Side-chain requirements of a nanobody against a Eubacteriales peptidase domain

The target is a peptidase S24/S26A/S26B/S26C domain-containing protein from Eubacteriales.

Target sequence: MNNKEIQLEDVIQIIKEKLNSGGTVTFTPHGTSMYPMLRNGEDVVVLKKPEGRLKYLDVALYRRSNGDFVLHRVVGFDKDGKYIFCGDNQFHKERGITDENIIGVVTAFYRKGKHYTDNSLSYRFYKSAWEYIKAPMRMLYSVHRMNKSIKIIKKR

Starting nanobody, numbered sequentially rather than by an antibody scheme: DVQLVESGGGLVQPGGSLRLSCAASGRTSDLFLMGWFRQAPGKAREFVVAILSNGRIYDAVSLEGRFTISRDNAKNTVYLQINSLRPEDTAVYYCASSEYIWANGRISDEYFQYWGQGTLVTVSS

The predicted pose of the binder on its target:
């Protein structure tokens, strides 16, 4: 239908073709699951096709078996080598994600108009904090979200 | 490396129709979309309609279907059919396009890389 937003569902094949040719695409994530890295509906991510397996702390766009699109961070691997994903603003881990679920990996993002890559010192520090100080930060975020009337991004 | 040239603007009577053309040249094979914006005097440029490389069309809800886009791939040309013209449709109409692929974002002028010089449509009051 005629919408003012280009819907990800409507262009997913174009996106896959572009990524497979070695190009990049962008999209604006909706929801709060990647806060504080990404603000709901305001920030932009740049995707490329993964070069092999995703690494710990990579952010990737993947598609669940039910068809939902998800942009979350790799936080581990299970015994079978499948990915474990979690949003930066969430406690719940999603298991069982494989390479065929992965559409693209985030190589850059724009937050409040500023460009970030893996070479950006502030982003490298943010990622490093995931392992060592994340539990207190996640606890604080959970309390803050509950106090501000949680906006739950639908999981499907 | 993409050039866009609009044509077909002019003076028309209220209730009339006009067809604008936008011919694209250069490296057009990688274009994600082509579309039309307009700018009335003293106002911000606003989105009218666009067609994606897969043929999907997006139009501004406020224009209530009076603006129809079509494409002739053999000529690398898109057309804007404007029907039931009103004095408030008076504006410079710009063709725009982009290789930039985005999703889950509004169609706004900041995403478009290539712009024509515009063609003036005047609807007599």
């Amino acid at each position: 239908m005629n919408n003012k937003e280009i819907q990800l569902e409507d262009v997913i094949q174009i996106i896959k073709e572009k990524l497979n040719s070695g190009g990049t695409v962008t999209f604006t994530p909706h929801g709060t699951s990647m806060y504080p890295m990404l603000r709901n509906g305001e920030d932009v991510v740049v995707l490329k096709k993964p070069e092999g397996r995703l690494k710990y702390l990579d952010v990737a766009l993947y598609r669940r078996s039910n068809g939902d699109f998800v942009l979350h961070r790799v936080v581990g691997f299970d015994k079978d080598g499948k990915y474990i994903f979690c949003g930066d603003n969430q406690f719940h881990k999603e298991r069982g994600i494989t390479d065929e679920n992965i559409i693209g990996v985030v190589t850059a993002f724009y937050r409040k108009g500023k460009h970030y890559t893996d070479n950006s010192l502030s982003y490298r520090f943010y990622k490093s904090a995931w392992e060592y100080i994340k539990a207190p930060m996640r606890m604080l975020y959970s309390v803050h979200r509950m106090n501000k009337s949680i906006k739950i991004i639908k999981k499907r | 490396d993409v050039q866009l040239v609009e044509s077909g603007g002019g003076l028309v009577q209220p209730g009339g129709s006009l067809r604008l053309s936008c011919a694209a040249s250069g490296r057009t094979s990688d274009l994600f979309l082509m579309g039309w914006f307009r700018q009335a005097p003293g106002k911000a440029r606003e989105f009218v309609v666009a067609i994606l490389s897969n043929g999907r069309i997006y139009d501004a809800v406020s224009l209530e279907g009076r603006f129809t886009i079509s494409r002739d791939n053999a000529k690398n040309t898109v057309y804007l059919q404007i029907n039931s013209l009103r004095p408030e449709d008076t504006a410079v109409y710009y063709c725009a396009s982009s290789e930039y692929i985005w999703a889950n974002g509004r169609i706004s002028d900041e995403y478009f890389q290539y712009w024509g010089q515009g063609t003036l449509v005047t609807v007599s009051s």

All structures and binding effects described here are computational predictions, not experimental measurements.

The first variant combines F32L, R56S and I101Y and is far less likely to bind, by the model. In the parent sequence, F32 of CDR1 rests on the target's I6, V11 and I14, R56 of CDR2 forms a salt bridge with target D10, and I101 of CDR3 meets target K18 and V25. The variant cannot be placed reliably, and although serine cannot supply the charge pair, no single mutation can be blamed.

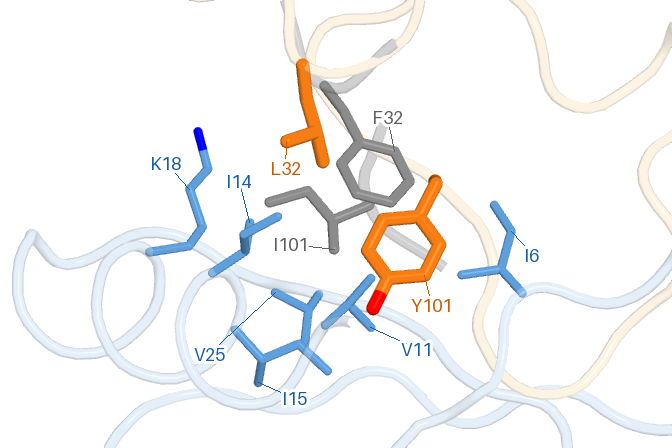
I101Y and F32L overlaid on the parent pose near target I6, V11, I14 and V25, with old side chains gray, new ones orange and target residues blue. In every panel, a dashed line is a polar contact in that particular model; the text follows the consensus of the predictions, so the two can differ.

With A103S, N104R and I107L, the nanobody is far inferior by the score. The parent's CDR3 makes backbone hydrogen bonds along this stretch: A103 to target T26 and T28, N104 to target I6, and I107 to target K4. The new complex is too uncertain to show which survive.

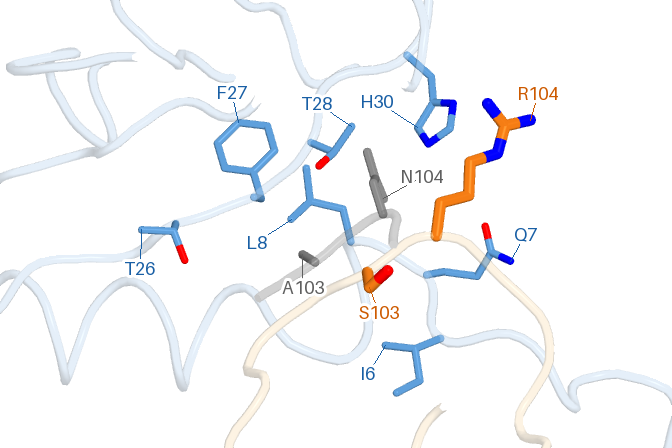
A103S and N104R beside target I6, L8, T28 and H30.

F32I, R56F, Y100D and A103Y together make binding far less likely, by the model, and yield no dependable structure. The charge facing target D10 disappears, and the ring lying against target T26 becomes an acid. Tyrosine may also crowd the spot where the small A103 meets target L8.

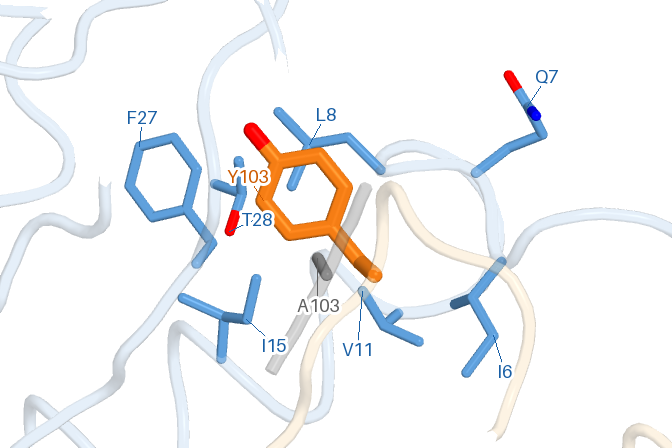
A103Y among target I6, L8, V11 and F27.

The single mutation I101F is far inferior by the score. The parent's I101 lies against target K18 and V25 while its backbone bonds to target T26. With phenylalanine the binding mode becomes uncertain, suggesting that a rigid ring fits poorly with the loop arranged as it is in this parent.

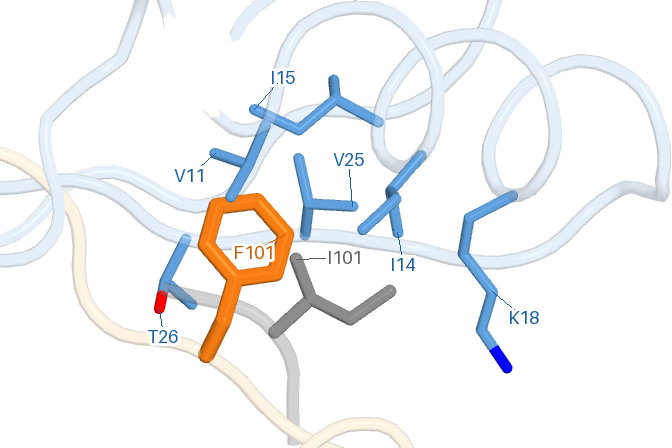
I101F overlaid on the parent pose near target I14, K18, V25 and T26.

A variant carrying S53F, R56Y, D59S and N104K is far less likely to bind, by the model. The binder's S53 and D59 only graze target I14 and N3, whereas R56 pairs with target D10 and N104 bonds to the backbone of target L8. Replacing those last residues is plausibly costlier, but there is no reliable structure to confirm it.

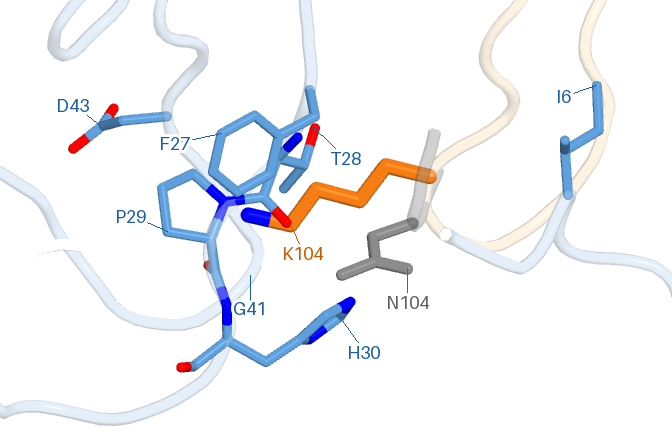
N104K overlaid on the parent pose near target I6, T28, H30 and D43.

N104R alone is far inferior by the score and leaves the complex ill defined. The compact asparagine engages target I6, L8 and H30. Arginine is longer and charged, and probably cannot reproduce the short-range hydrogen bonding that this version of CDR3 uses.

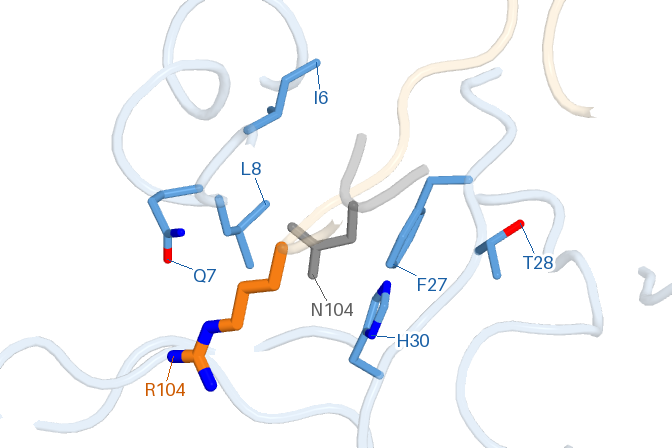
N104R near target I6, L8, T28 and H30.

Next come N54G, I57V, A103S and N104L, which leave the nanobody far less likely to bind, by the model. The binder's I57 has no lasting contact, but N54 and N104 bond to the backbone of target D10 and L8, respectively. Neither glycine nor leucine offers a hydrogen-bonding side chain, a possible reason why no trustworthy pose emerges.

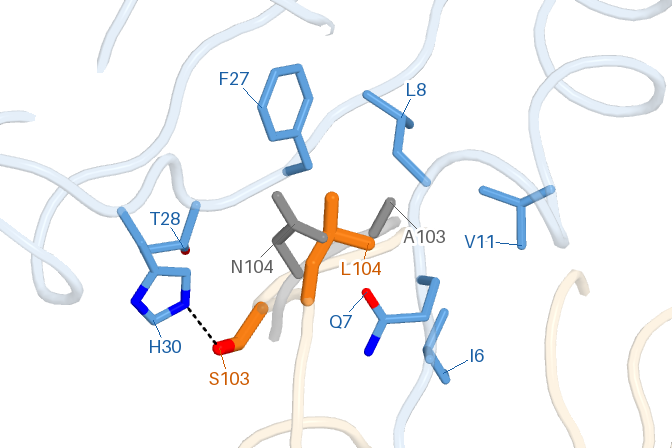
N104L and A103S near target I6, L8, F27 and H30.

N104S is inferior by the score. Serine merely brushes target T28, the asparagine's bonds to target I6, L8 and H30 are gone, and the binder's L52 leaves target I6. Serine is polar but apparently too short to do the same work. The starting sequence remains the parent.

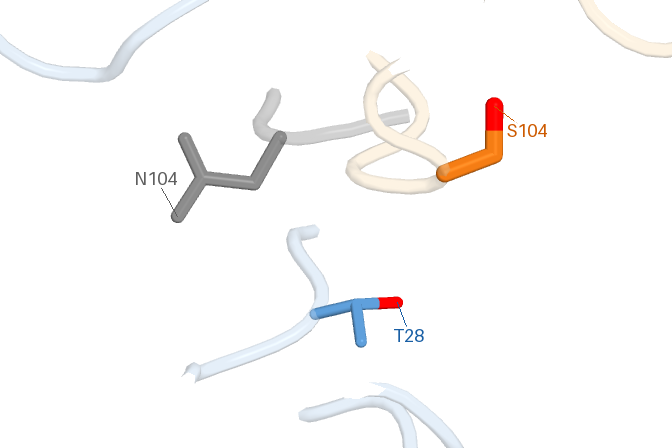
N104S beside target T28, with the parent overlaid on the new pose.

The combination of Y100N, I101E and R106H is far less likely to bind, by the model. The parent's Y100 covers target T26, and R106 only skims target K4 and E5. Glutamate at 101 would put a charge beside the nonpolar target V25, which may be costly, although the variant's position is unresolved.

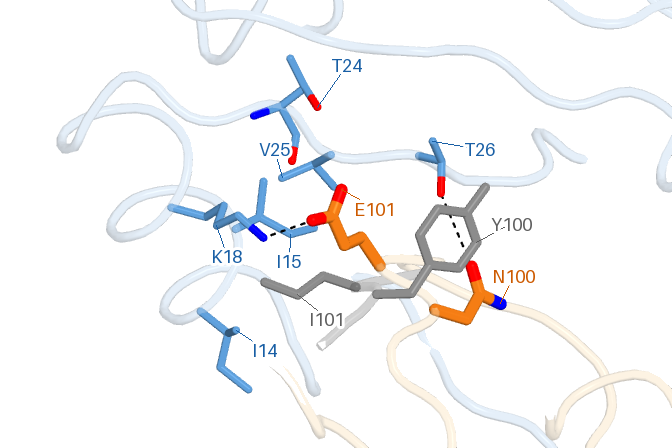
I101E and Y100N near target I15, K18, V25 and T26.

By the score, W102G, A103S, I107L and S108G produce a far inferior variant. In the parent, W102 and I107 both lean on target I6, while S108 makes no persistent contact. Losing the large indole and adding flexible glycines could loosen CDR3, but no credible complex is obtained to check this.

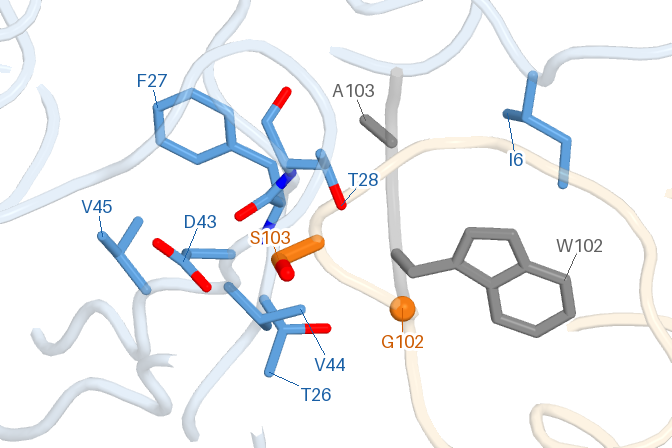
A103S and W102G overlaid on the parent pose near target I6, T26, F27 and T28.

R56K, Y100N and S108E give a variant that is more likely to bind, by the model. Lysine preserves the salt bridge to target D10. Where tyrosine simply lay against target T26, N100 also hydrogen-bonds to T26, T28 and the backbone of F27, so a small amide seems well suited to this polar strand. E108 adds a hydrogen bond to target N3.

The surroundings shift too. The binder's L52 moves from target I6 to D10 and V11, and its I101 leaves target K18 to sit among V11, I15, V25 and F27. Credit cannot be divided among the mutations, and all three enter the new parent sequence.

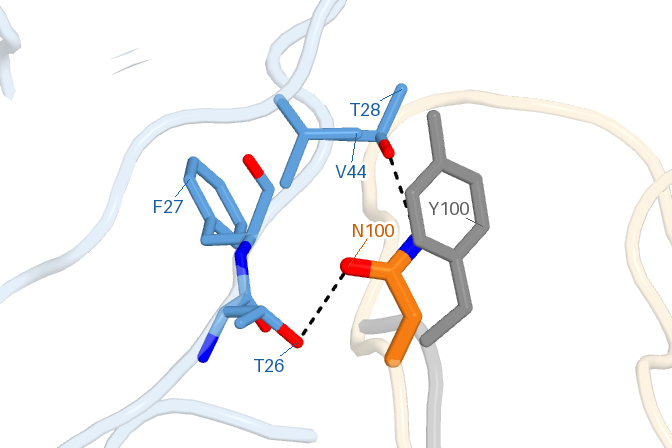
Y100N beside target T26, F27 and T28, with the previous parent overlaid on the new pose.

Against this parent, K56R, N100A, G105V and Y111S are together far inferior by the score. Arginine keeps the salt bridge to target D10, and V105 keeps the backbone bond to target I6 while touching T28. However, A100 loses the bonds to target T26, F27 and T28, and S111 loses those that tyrosine made to target H30 and G41. The binder's I101 returns to target K18. The missing polar contacts are a likely cause of the decline.

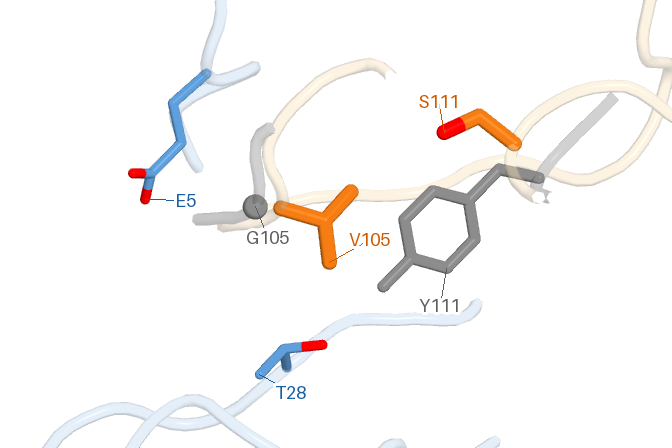
G105V and Y111S with target E5 and T28, the parent overlaid on the new pose.

The variant with F32Q, L52D, S53W and Y111V is far less likely to bind, by the model, and has no well-defined pose. The binder's F32 and L52 both cover the target helix around V11, and both become polar. Aspartate at 52 may also repel target D10, while valine cannot make the hydrogen bonds of Y111.

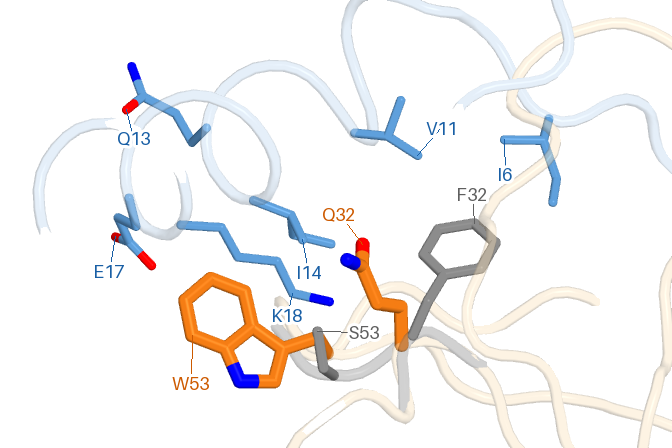
F32Q and S53W overlaid on the parent pose near target V11, Q13, I14 and E17.

Introducing I101F, W102Y, N104R and I107L makes the nanobody superior by the score. F101 retains target V11, I15 and V25, trades F27 for I14, and keeps its backbone bonds to T26 and T28. Y102 touches target T28 but gives up the tryptophan's contacts with I6 and H30. R104 lies against target H30 instead of bonding to I6 and L8, and L107 rests on target K4 as well as I6. Elsewhere, the binder's D30 gains a salt bridge to target K18.

All four mutations are carried forward. I101F and N104R were each strongly unfavorable alone in the starting sequence, so their effects evidently depend on neighboring residues. The earlier shift of residue 101 may have made room for a ring.

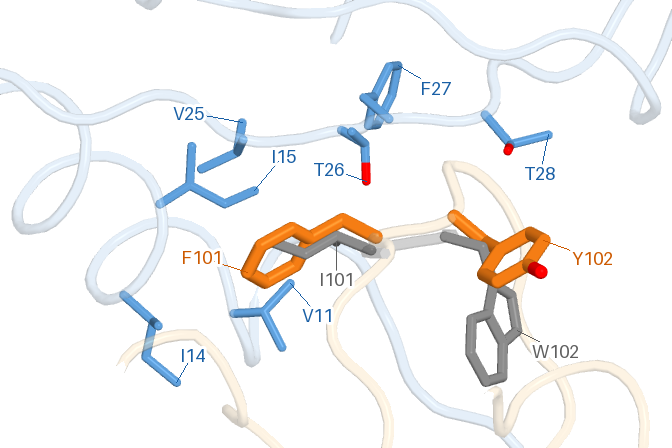
I101F and W102Y among target V11, I14, I15, V25 and T28.

S53K, K56P, G105S and Y111F make the new parent far less likely to bind, by the model. Proline removes the charge paired with target D10 and constrains the CDR2 backbone. Serine may hinder G105, whose backbone bonds to target I6, whereas phenylalanine could in principle keep the contact of Y111 with that residue. Without a dependable structure, these remain inferences.

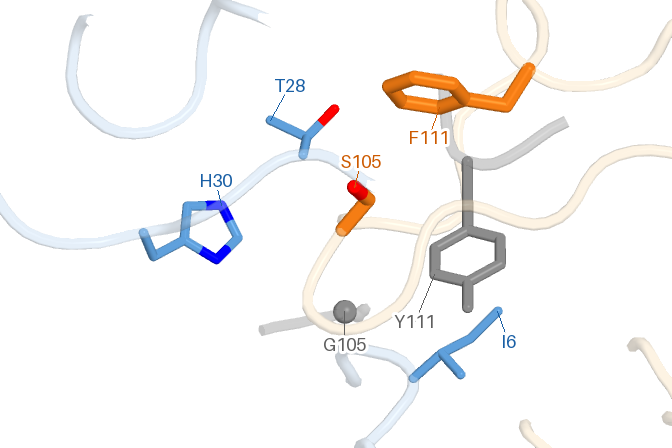
G105S and Y111F near target I6, T28 and H30.

F32Y is superior by the score and joins the parent sequence. Both rings rest on target V11, and the added hydroxyl shows no new bond to the target, so the contacts do not explain the gain.

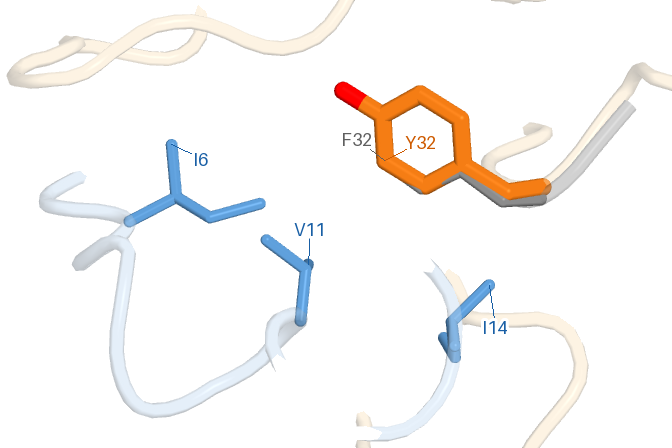
F32Y near target I6, V11 and I14.

The reversion F101I is less likely to bind, by the model. Isoleucine keeps target I15, V25 and the backbone bonds and regains F27, but loses V11 and I14. New contacts from the binder's L33 to target I6 and N54 to target D10 do not compensate. In this background, the larger ring appears to span the gap between target helix and strand more fully.

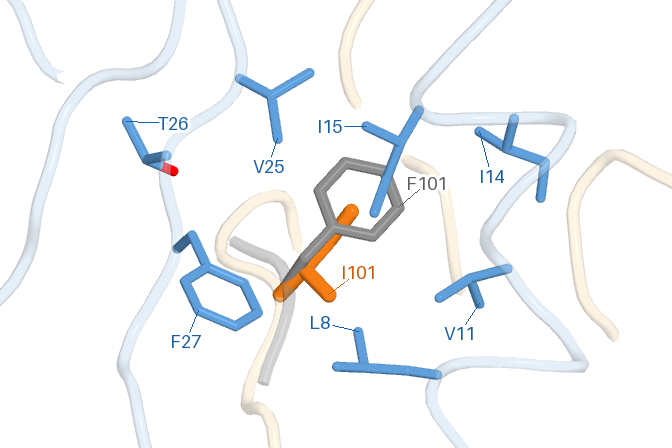
F101I among target V11, I14, I15, V25 and F27.

The best design overall therefore carries F32Y, R56K, Y100N, I101F, W102Y, N104R, I107L and S108E. It is far superior to the start by the score, and its interface is predicted with confidence.

Final sequence: DVQLVESGGGLVQPGGSLRLSCAASGRTSDLYLMGWFRQAPGKAREFVVAILSNGKIYDAVSLEGRFTISRDNAKNTVYLQINSLRPEDTAVYYCASSENFYARGRLEDEYFQYWGQGTLVTVSS

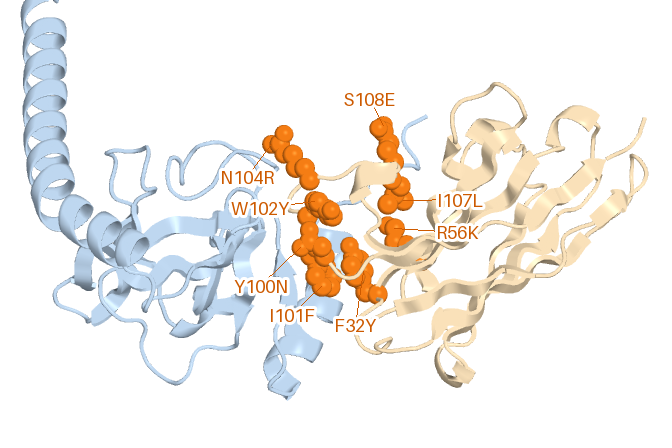
The final complex, with the target pale blue, the nanobody pale orange and side chains that differ from the start as orange spheres.

For this target, the predictions favor a CDR3 that makes backbone hydrogen bonds on two sides, through binder positions 101 and 103 to target T26 and T28, and through 105 and 107 to target I6 and K4. Position 101 needs a hydrophobic side chain for target V11, I14, I15 and V25, preferably phenylalanine once the surrounding loop accommodates it. The favored designs pair this with asparagine at 100 for the target's threonines and small residues at 103 and 105. Along the target helix, they place tyrosine at 32 and leucine at 52 against V11, a positive charge at 56 opposite D10, and aspartate at 30 opposite K18.

The predictions argue against removing the charge at 56, making the hydrophobic contacts polar, or truncating N100 and Y111, although these changes appear only in combinations. Positions 101 and 104 should not be judged apart from their neighbors: the starting loop prefers isoleucine and asparagine, while the final loop accepts phenylalanine and arginine.